User: What surface does this minibinder cover on its target, a DUF3757 domain-containing protein?

Target: MKKLAILSVFCLWPIAAFAGGNTSTYTKFDLDRCRQVEPGDEYVYGGTWACKGIKGYDIIISNADDRDLVGFGSIADDQCSRHKTFGRFNTALSPVEWRMKGGKPIAAIERWRVTTDDEGGSVTWLVVSALRPNESCHVHFVAGSYPNANEAARRAADDLAEDFDCETDVPTVDSKVGPPPINMDACKDVARE

Starting binder: MDDETRELLEYLDRHGLYAAFAAFYREQRRLDGLPPQDVDEDDPSTQNYAQSFLDMLAALRRQ

Backbone model:
Amino acid sequence: MKKLAILSVFCLWPIAAFAGGNTSTYTKFDLDRCRQVEPGDEYVYGGTWACKGIKGYDIIISNADDRDLVGFGSIADDQCSRHKTFGRFNTALSPVEWRMKGGKPIAAIERWRVTTDDEGGSVTWLVVSALRPNESCHVHFVAGSYPNANEAARRAADDLAEDFDCETDVPTVDSKVGPPPINMDACKDVARE
Amino acid sequence: MDDETRELLEYLDRHGLYAAFAAFYREQRRLDGLPPQDVDEDDPSTQNYAQSFLDMLAALRRQ
Repeated sequence: MKKLAILSVFCLWPIAAFAGGNTSTYTKFDLDRCRQVEPGDEYVYGGTWACKGIKGYDIIISNADDRDLVGFGSIADDQCSRHKTFGRFNTALSPVEWRMKGGKPIAAIERWRVTTDDEGGSVTWLVVSALRPNESCHVHFVAGSYPNANEAARRAADDLAEDFDCETDVPTVDSKVGPPPINMDACKDVARE
Repeated sequence: MDDETRELLEYLDRHGLYAAFAAFYREQRRLDGLPPQDVDEDDPSTQNYAQSFLDMLAALRRQ
């Protein structure tokens, strides 16, 4: 007696959801839990910290005169973005959003709170930085008041970060409230001392 | 526990904004290509979404 084995392949598995283009991941940071690279002084220098970010990119934060300076990469490198900050008192807010393409971080998006001329007032800016092995540079600014500001920042990261020439290209802006109060020179024109 | 995220969520709840924020949160996760979930104060993305929602509200007040 031969037994017929019926092999039925049930296609009960759902069709995999289509993963659209790039994705985001997030790193929270708290300076109290970061490695302090250099302590502050008794004057205006608040110190420098290296916080863990995503693989290959620390979040490097310095403070001078109530203004944060932020770079992404190794403390051993001198990123262009660490030499630019807003002209008003400000704070770089946690978390950092990492824009991912094929498992590789191509950009960092950082929200900043920036004080205004109005007493006690502040606005926010989303700052998009291109990521390179030994550099990070500003690519695009989105005013926090801009319609769909997070989506605009992610779109700028996806469209601009990989092809941006940090040395020669000038950052762009999405804002209905005027330009960001920050140096927007190309990195070849930024003093790095 | 992240006290900043909790403070933001408590602020939204006190002002009757939590339901609107939860809808915003779900849409933002969809746009980010993230799995759907309810608001999770331990997810690092939640602080970013709360900050974004507050920025949007501040912009509407200036109109």

Reply: It covers several strands, which carry the target's Y26 and R111, along with nearby loops and a helix bearing N150, E151 and R154. The binder's third helix makes most of the contacts. All structures and outcomes here are computed predictions, with no binding measurements behind them.

User: In that third helix, N48 rests against the target's Y26 and P95 and hydrogen-bonds to R111. How does N48F affect recognition?

Reply: Predicted recognition improves greatly, making this the current lead. F48 keeps those partners, holding R111 through its backbone, and also reaches the target's E97 and L126. Binder Y49 now meets target Y26. The ring probably fills a partly nonpolar patch better than a small amide can.

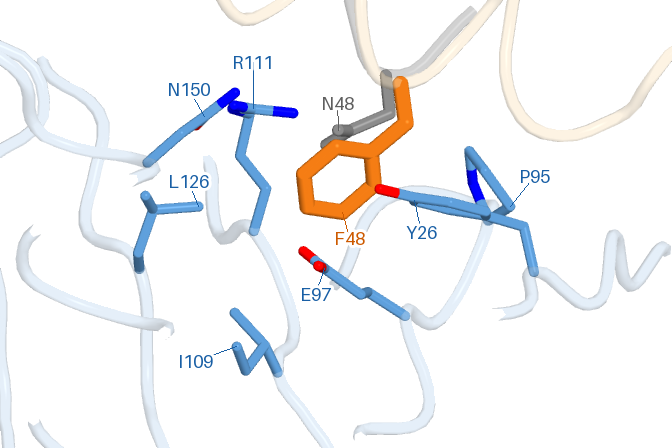
N48F, with the old side chain gray, the new one orange, and target residues including Y26, P95 and R111 blue. In every panel, a dashed line is a polar contact in that particular model; the text follows the consensus of the predictions, so the two can differ.

User: Binder L31, in helix 2, lies against target E151. With L31R, would binding get stronger?

Reply: No, it is predicted to weaken sharply. R31 forms a salt bridge with E151, and binder Y49 gains a hydrogen bond to target Y26, so the contacts leave the loss unexplained.

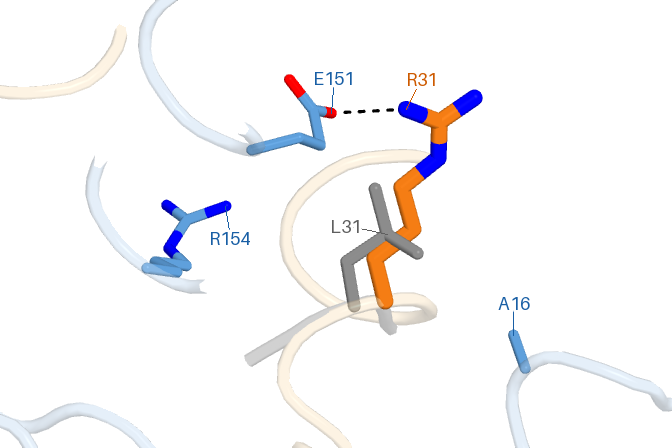
L31R beside target E151 and R154.

User: Binder S45, early in helix 3, touches target Y26. How does S45V stack up against the current lead?

Reply: Far behind in predicted binding. No reliable bound arrangement emerges, so new contacts are unknown. Valine may be a poor fit where a small polar group sits.

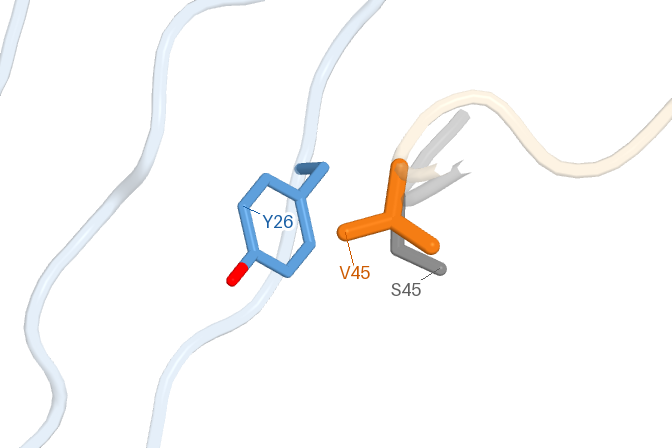
S45V beside target Y26.

User: Binder Q47 and Q51 both hydrogen-bond to the target's S94 backbone. Q47 also touches target K28 and P95, and Q51 bonds to R111. If we make Q47W+Q51F, do we lose affinity?

Reply: Yes, predicted affinity falls steeply, and the binder cannot be placed with confidence. Bulk or lost hydrogen bonds could be responsible, but neither swap is tested alone.

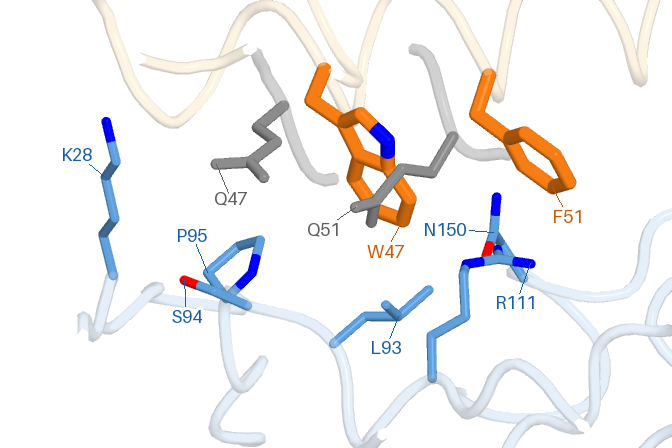
Q47W+Q51F among target K28, S94, P95 and R111.

User: Binder F48 covers the target's Y26 and P95, while D55, further along helix 3, pairs with target R111 and hydrogen-bonds to T124. Where does F48N+D55N land relative to the current lead?

Reply: Far below it in the predictions, with no dependable docking. It removes both the helpful ring and the charge facing R111, so the cost of D55N itself is unclear.

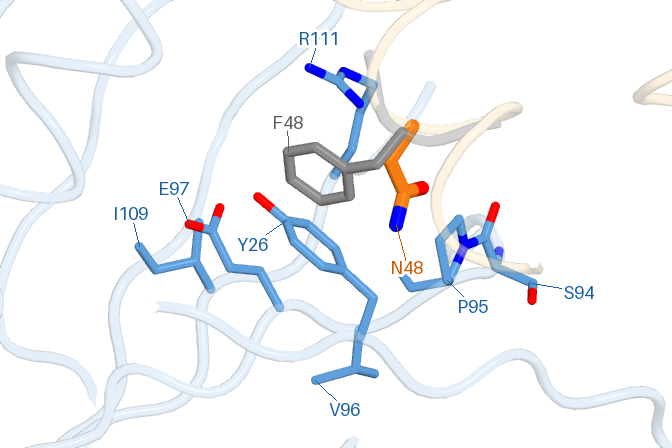
F48N laid onto the earlier design's pose, near target Y26, P95 and R111.

User: Binder E41, in a loop, grazes target K28, and A59, in helix 3, touches target S145. Is E41D+A59L better, worse or the same for binding?

Reply: Worse, as modelled. D41 still grazes K28 and L59 still meets S145, so the contacts offer no explanation.

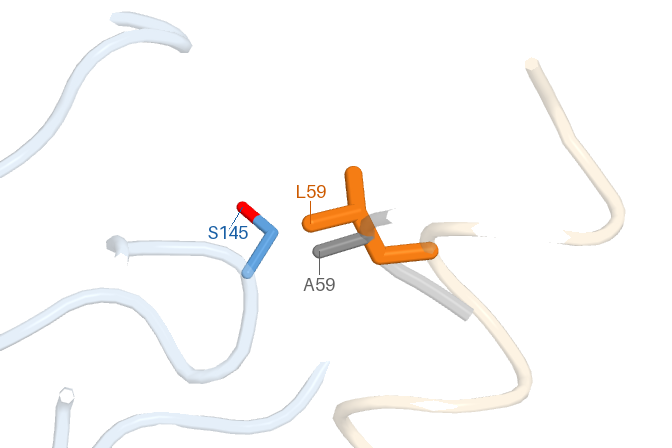
A59L beside target S145.

User: Binder F48 nestles against the target's Y26, P95, E97 and L126. What does F48G do to recognition?

Reply: Predicted recognition suffers badly, and no convincing complex forms. Glycine removes the ring and tends to loosen helices, both plausible costs at the centre of an interface.

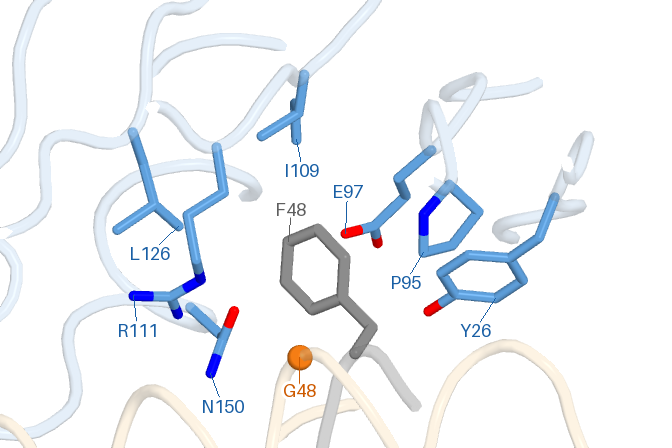
F48G amid target Y26, P95, E97 and L126.

User: Binder V39, in a loop, has no lasting target contact, while Q51 hydrogen-bonds to target S94 and R111. Would V39I+Q51Y strengthen binding?

Reply: No, predicted binding stays about the same, so the current lead still carries only N48F. Y51 lies against the target's L93 and R111, perhaps making up in packing what it loses in hydrogen bonds.

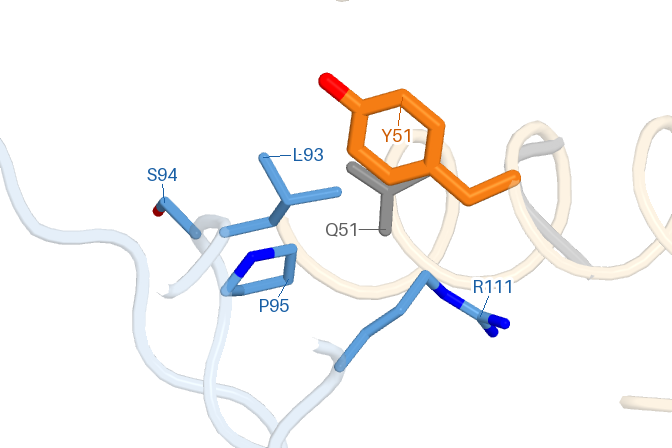
Q51Y near target L93, S94, P95 and R111.

User: Binder P44 sits at the start of helix 3, against target Y26 and K28. How does P44S compare with the current lead?

Reply: It falls behind in predicted binding. Serine touches the same residues, so lost partners are not the explanation. Proline's rigid ring may steady the start of the helix.

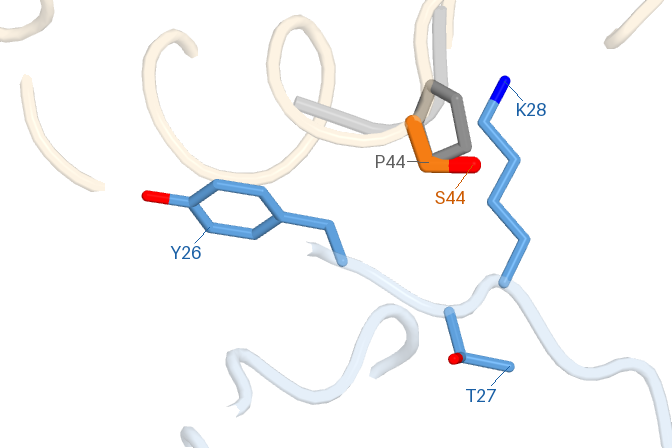
P44S next to target Y26, T27 and K28.

User: Binder F24, in helix 2, makes no consistent target contact, and Q51 bonds to target S94 and R111. Does F24Y+Q51Y cost affinity?

Reply: No, predicted affinity rises, and both swaps join the current lead. Y24 hydrogen-bonds to target N150, Y51 leans on target L93 and R111, and binder Y49 gains a bond to target Y26. Since Q51Y comes out level when paired with V39I, the new hydroxyl at 24 is a plausible contributor, though no trial isolates it.

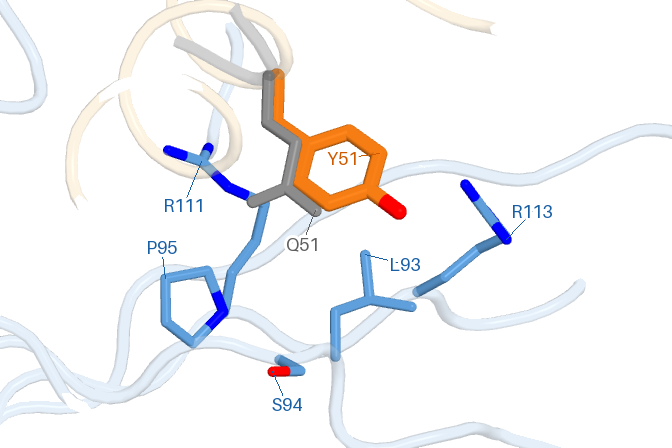
Q51Y with target L93, S94, R111 and R113.

User: Binder Q47 hydrogen-bonds to the target's S94 backbone and touches P95. Where does Q47E land?

Reply: Below the current lead, by prediction. E47 keeps P95 and gains a salt bridge with target K28, but loses the backbone bond. Glutamate cannot donate a hydrogen bond as glutamine does, and the charge pair apparently fails to compensate.

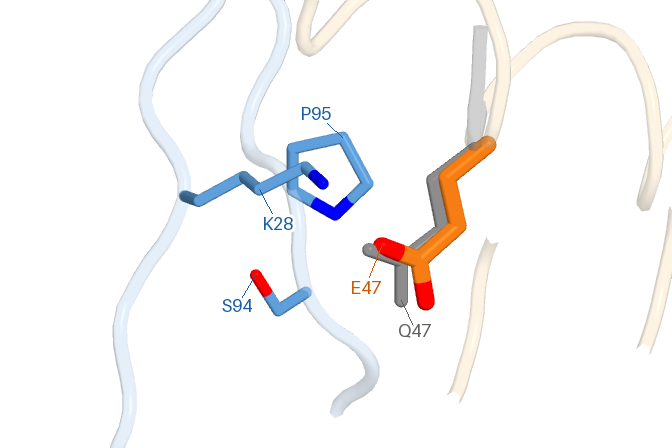
Q47E near target K28, S94 and P95.

User: Binder Q47 has those same S94 and P95 contacts, and Y49, also in helix 3, hydrogen-bonds to target Y26. Is Q47R+Y49L better, worse or the same?

Reply: Worse in predicted binding. R47 keeps both contacts but brings positive charge close to target K28. L49 loses the Y26 bond and only brushes target N150 and R154. Bonds from binder T5 to target K28 and binder Q28 to target N150 also disappear. Repulsion and the missing tyrosine could each contribute.

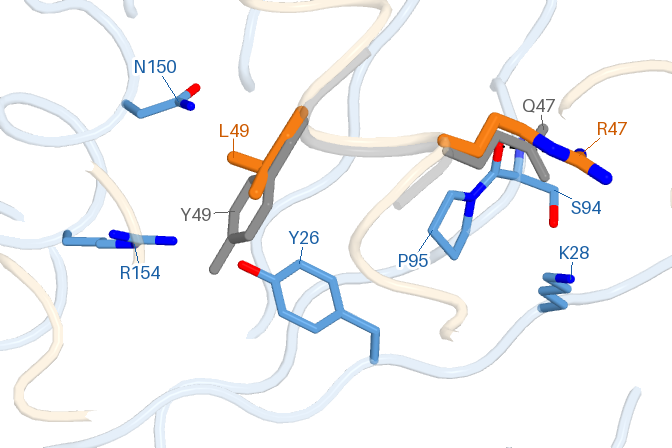
Q47R+Y49L among target Y26, K28, S94 and N150.

User: Binder L31 touches target E151, and Y51 rests on target L93 and R111. What is the effect of L31F+Y51F on recognition?

Reply: Modelled recognition suffers greatly. Both new rings keep those partners, but binder Y24 loses its hydrogen bond to target N150. That may reflect a shift in fit, which cannot be assigned to either swap.

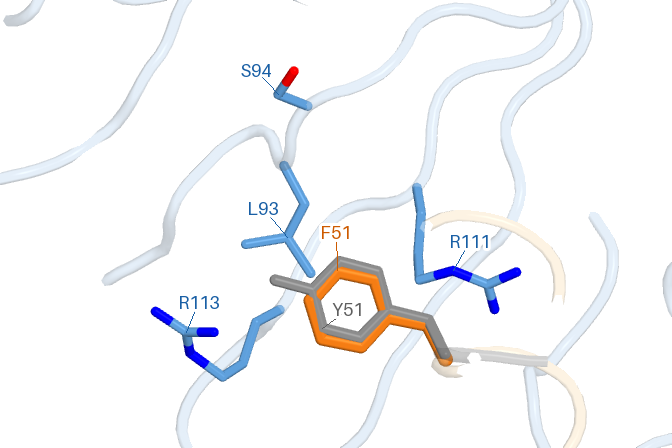
Y51F beside target L93, S94, R111 and R113.

User: With binder Q47 on target S94 and P95, and Y51 on target L93 and R111, would Q47D+Y51Q bind more strongly?

Reply: No, binding is expected to weaken. D47 exchanges the S94 bond for a salt bridge with target K28, while Q51 bonds to S94 but leaves L93. Elsewhere, binder Q28 and D32 gain bonds to target E151 and S24, while binder Y49 loses its Y26 bond and D55 its contact with target G144. The resemblance to Q47E suggests an acid suits position 47 poorly, though Y51Q may share the cost.

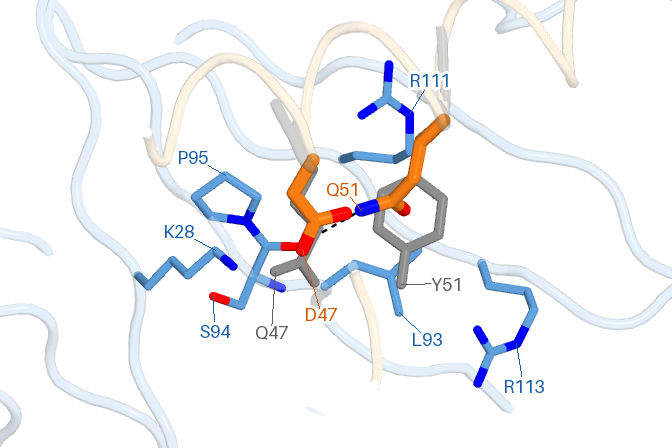
Q47D+Y51Q near target K28, L93, S94 and R111.

User: Binder D32, in helix 2, forms a salt bridge with target R154, hydrogen-bonds to Y26 and lies near E97. How does D32A stack up?

Reply: Far ahead in predicted binding, so it enters the current lead. A32 still touches R154, and its backbone hydrogen-bonds to target R99 and the S24 backbone. Binder Q28 gains contacts with target N150 and E151, and Y49 bonds to target E97, although F48 loses target L126. Removing a negative charge beside E97 probably lets the helix settle closer, outweighing the lost salt bridge.

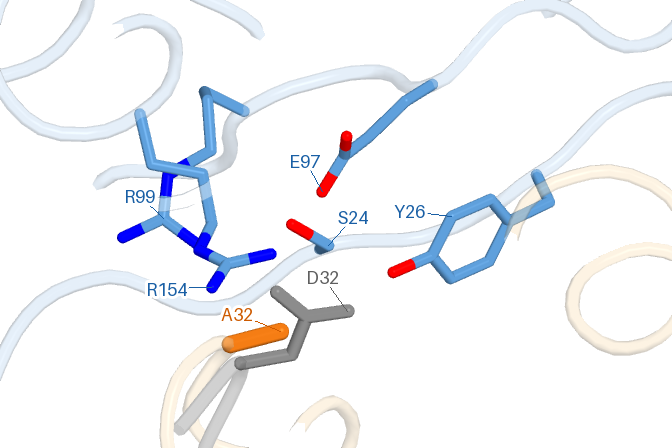
D32A among target S24, Y26, E97, R99 and R154.

User: Binder Q28, in helix 2, hydrogen-bonds to target N150, E151 and R154, and S45 touches target Y26. Do we lose affinity with Q28E+S45T?

Reply: No, predicted affinity is kept, though the current lead stays unchanged. E28 retains N150 and forms a salt bridge with R154, and T45 still meets Y26. Binder L31 and Q47 lose packing against target E151 and K28, and Y49 loses its bond to target E97. Gains and losses may cancel.

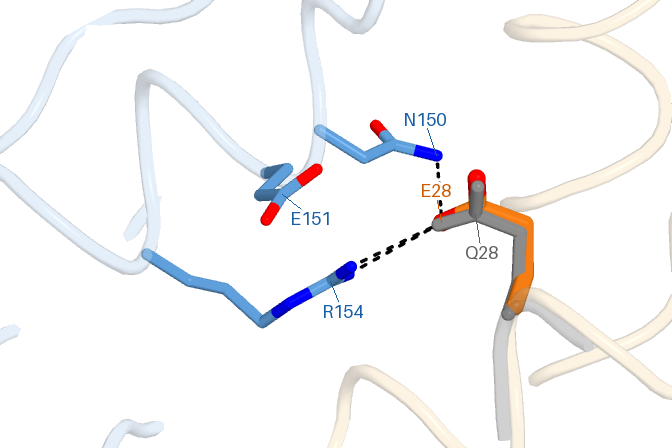
Q28E beside target N150, E151 and R154.

User: Binder Y51 lies against target L93 and R111. Where does Y51I land relative to the current lead?

Reply: On par in the predictions, and it is not carried forward. I51 keeps only R111, binder Q28 loses target N150, and D55 loses target G144. An aromatic ring at 51 seems dispensable in this setting.

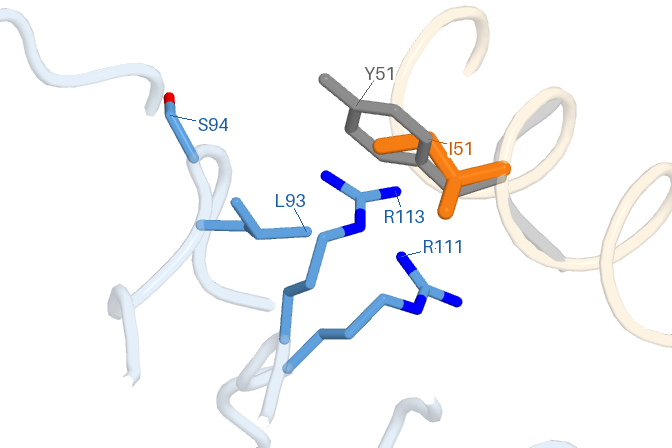
Y51I near target L93, S94, R111 and R113.

User: Which design comes out best overall?

Reply: The one carrying F24Y+D32A+N48F+Q51Y. It is predicted to bind far better than the starting design, with a confidently modelled interface.

Its sequence: MDDETRELLEYLDRHGLYAAFAAYYREQRRLAGLPPQDVDEDDPSTQFYAYSFLDMLAALRRQ

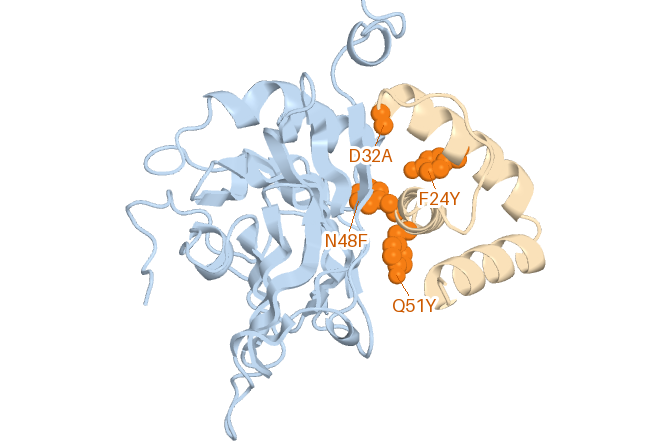
The whole final complex, with the target pale blue, the binder pale orange, and side chains that differ from the start as orange spheres.

User: What does this target want from a binder?

Reply: The predictions most clearly favor phenylalanine at binder position 48, over the target's Y26 and P95, and a small, uncharged residue at 32, near target E97. Each brings a large predicted gain as a single swap.

Along helix 3, they favor proline at 44, a small hydroxyl-bearing residue at 45, and a neutral hydrogen-bond donor, glutamine, at 47 for the target's S94 backbone. Position 51 looks more tolerant, with tyrosine or isoleucine against target R111. Tyrosines at 24 and 49, bonding to target N150 and Y26, and aspartate at 55, paired with R111, also seem worth keeping, though that evidence comes from paired swaps.

The predictions argue against shrinking F48, placing valine at 45, or putting an acid at 32 or 47. They also discourage adding a charge just because an opposite one is nearby. Both L31R and Q47E create salt bridges yet lower predicted affinity, while D32A gives one up and raises it. On this surface of mixed charges, a side chain has to suit all its neighbours.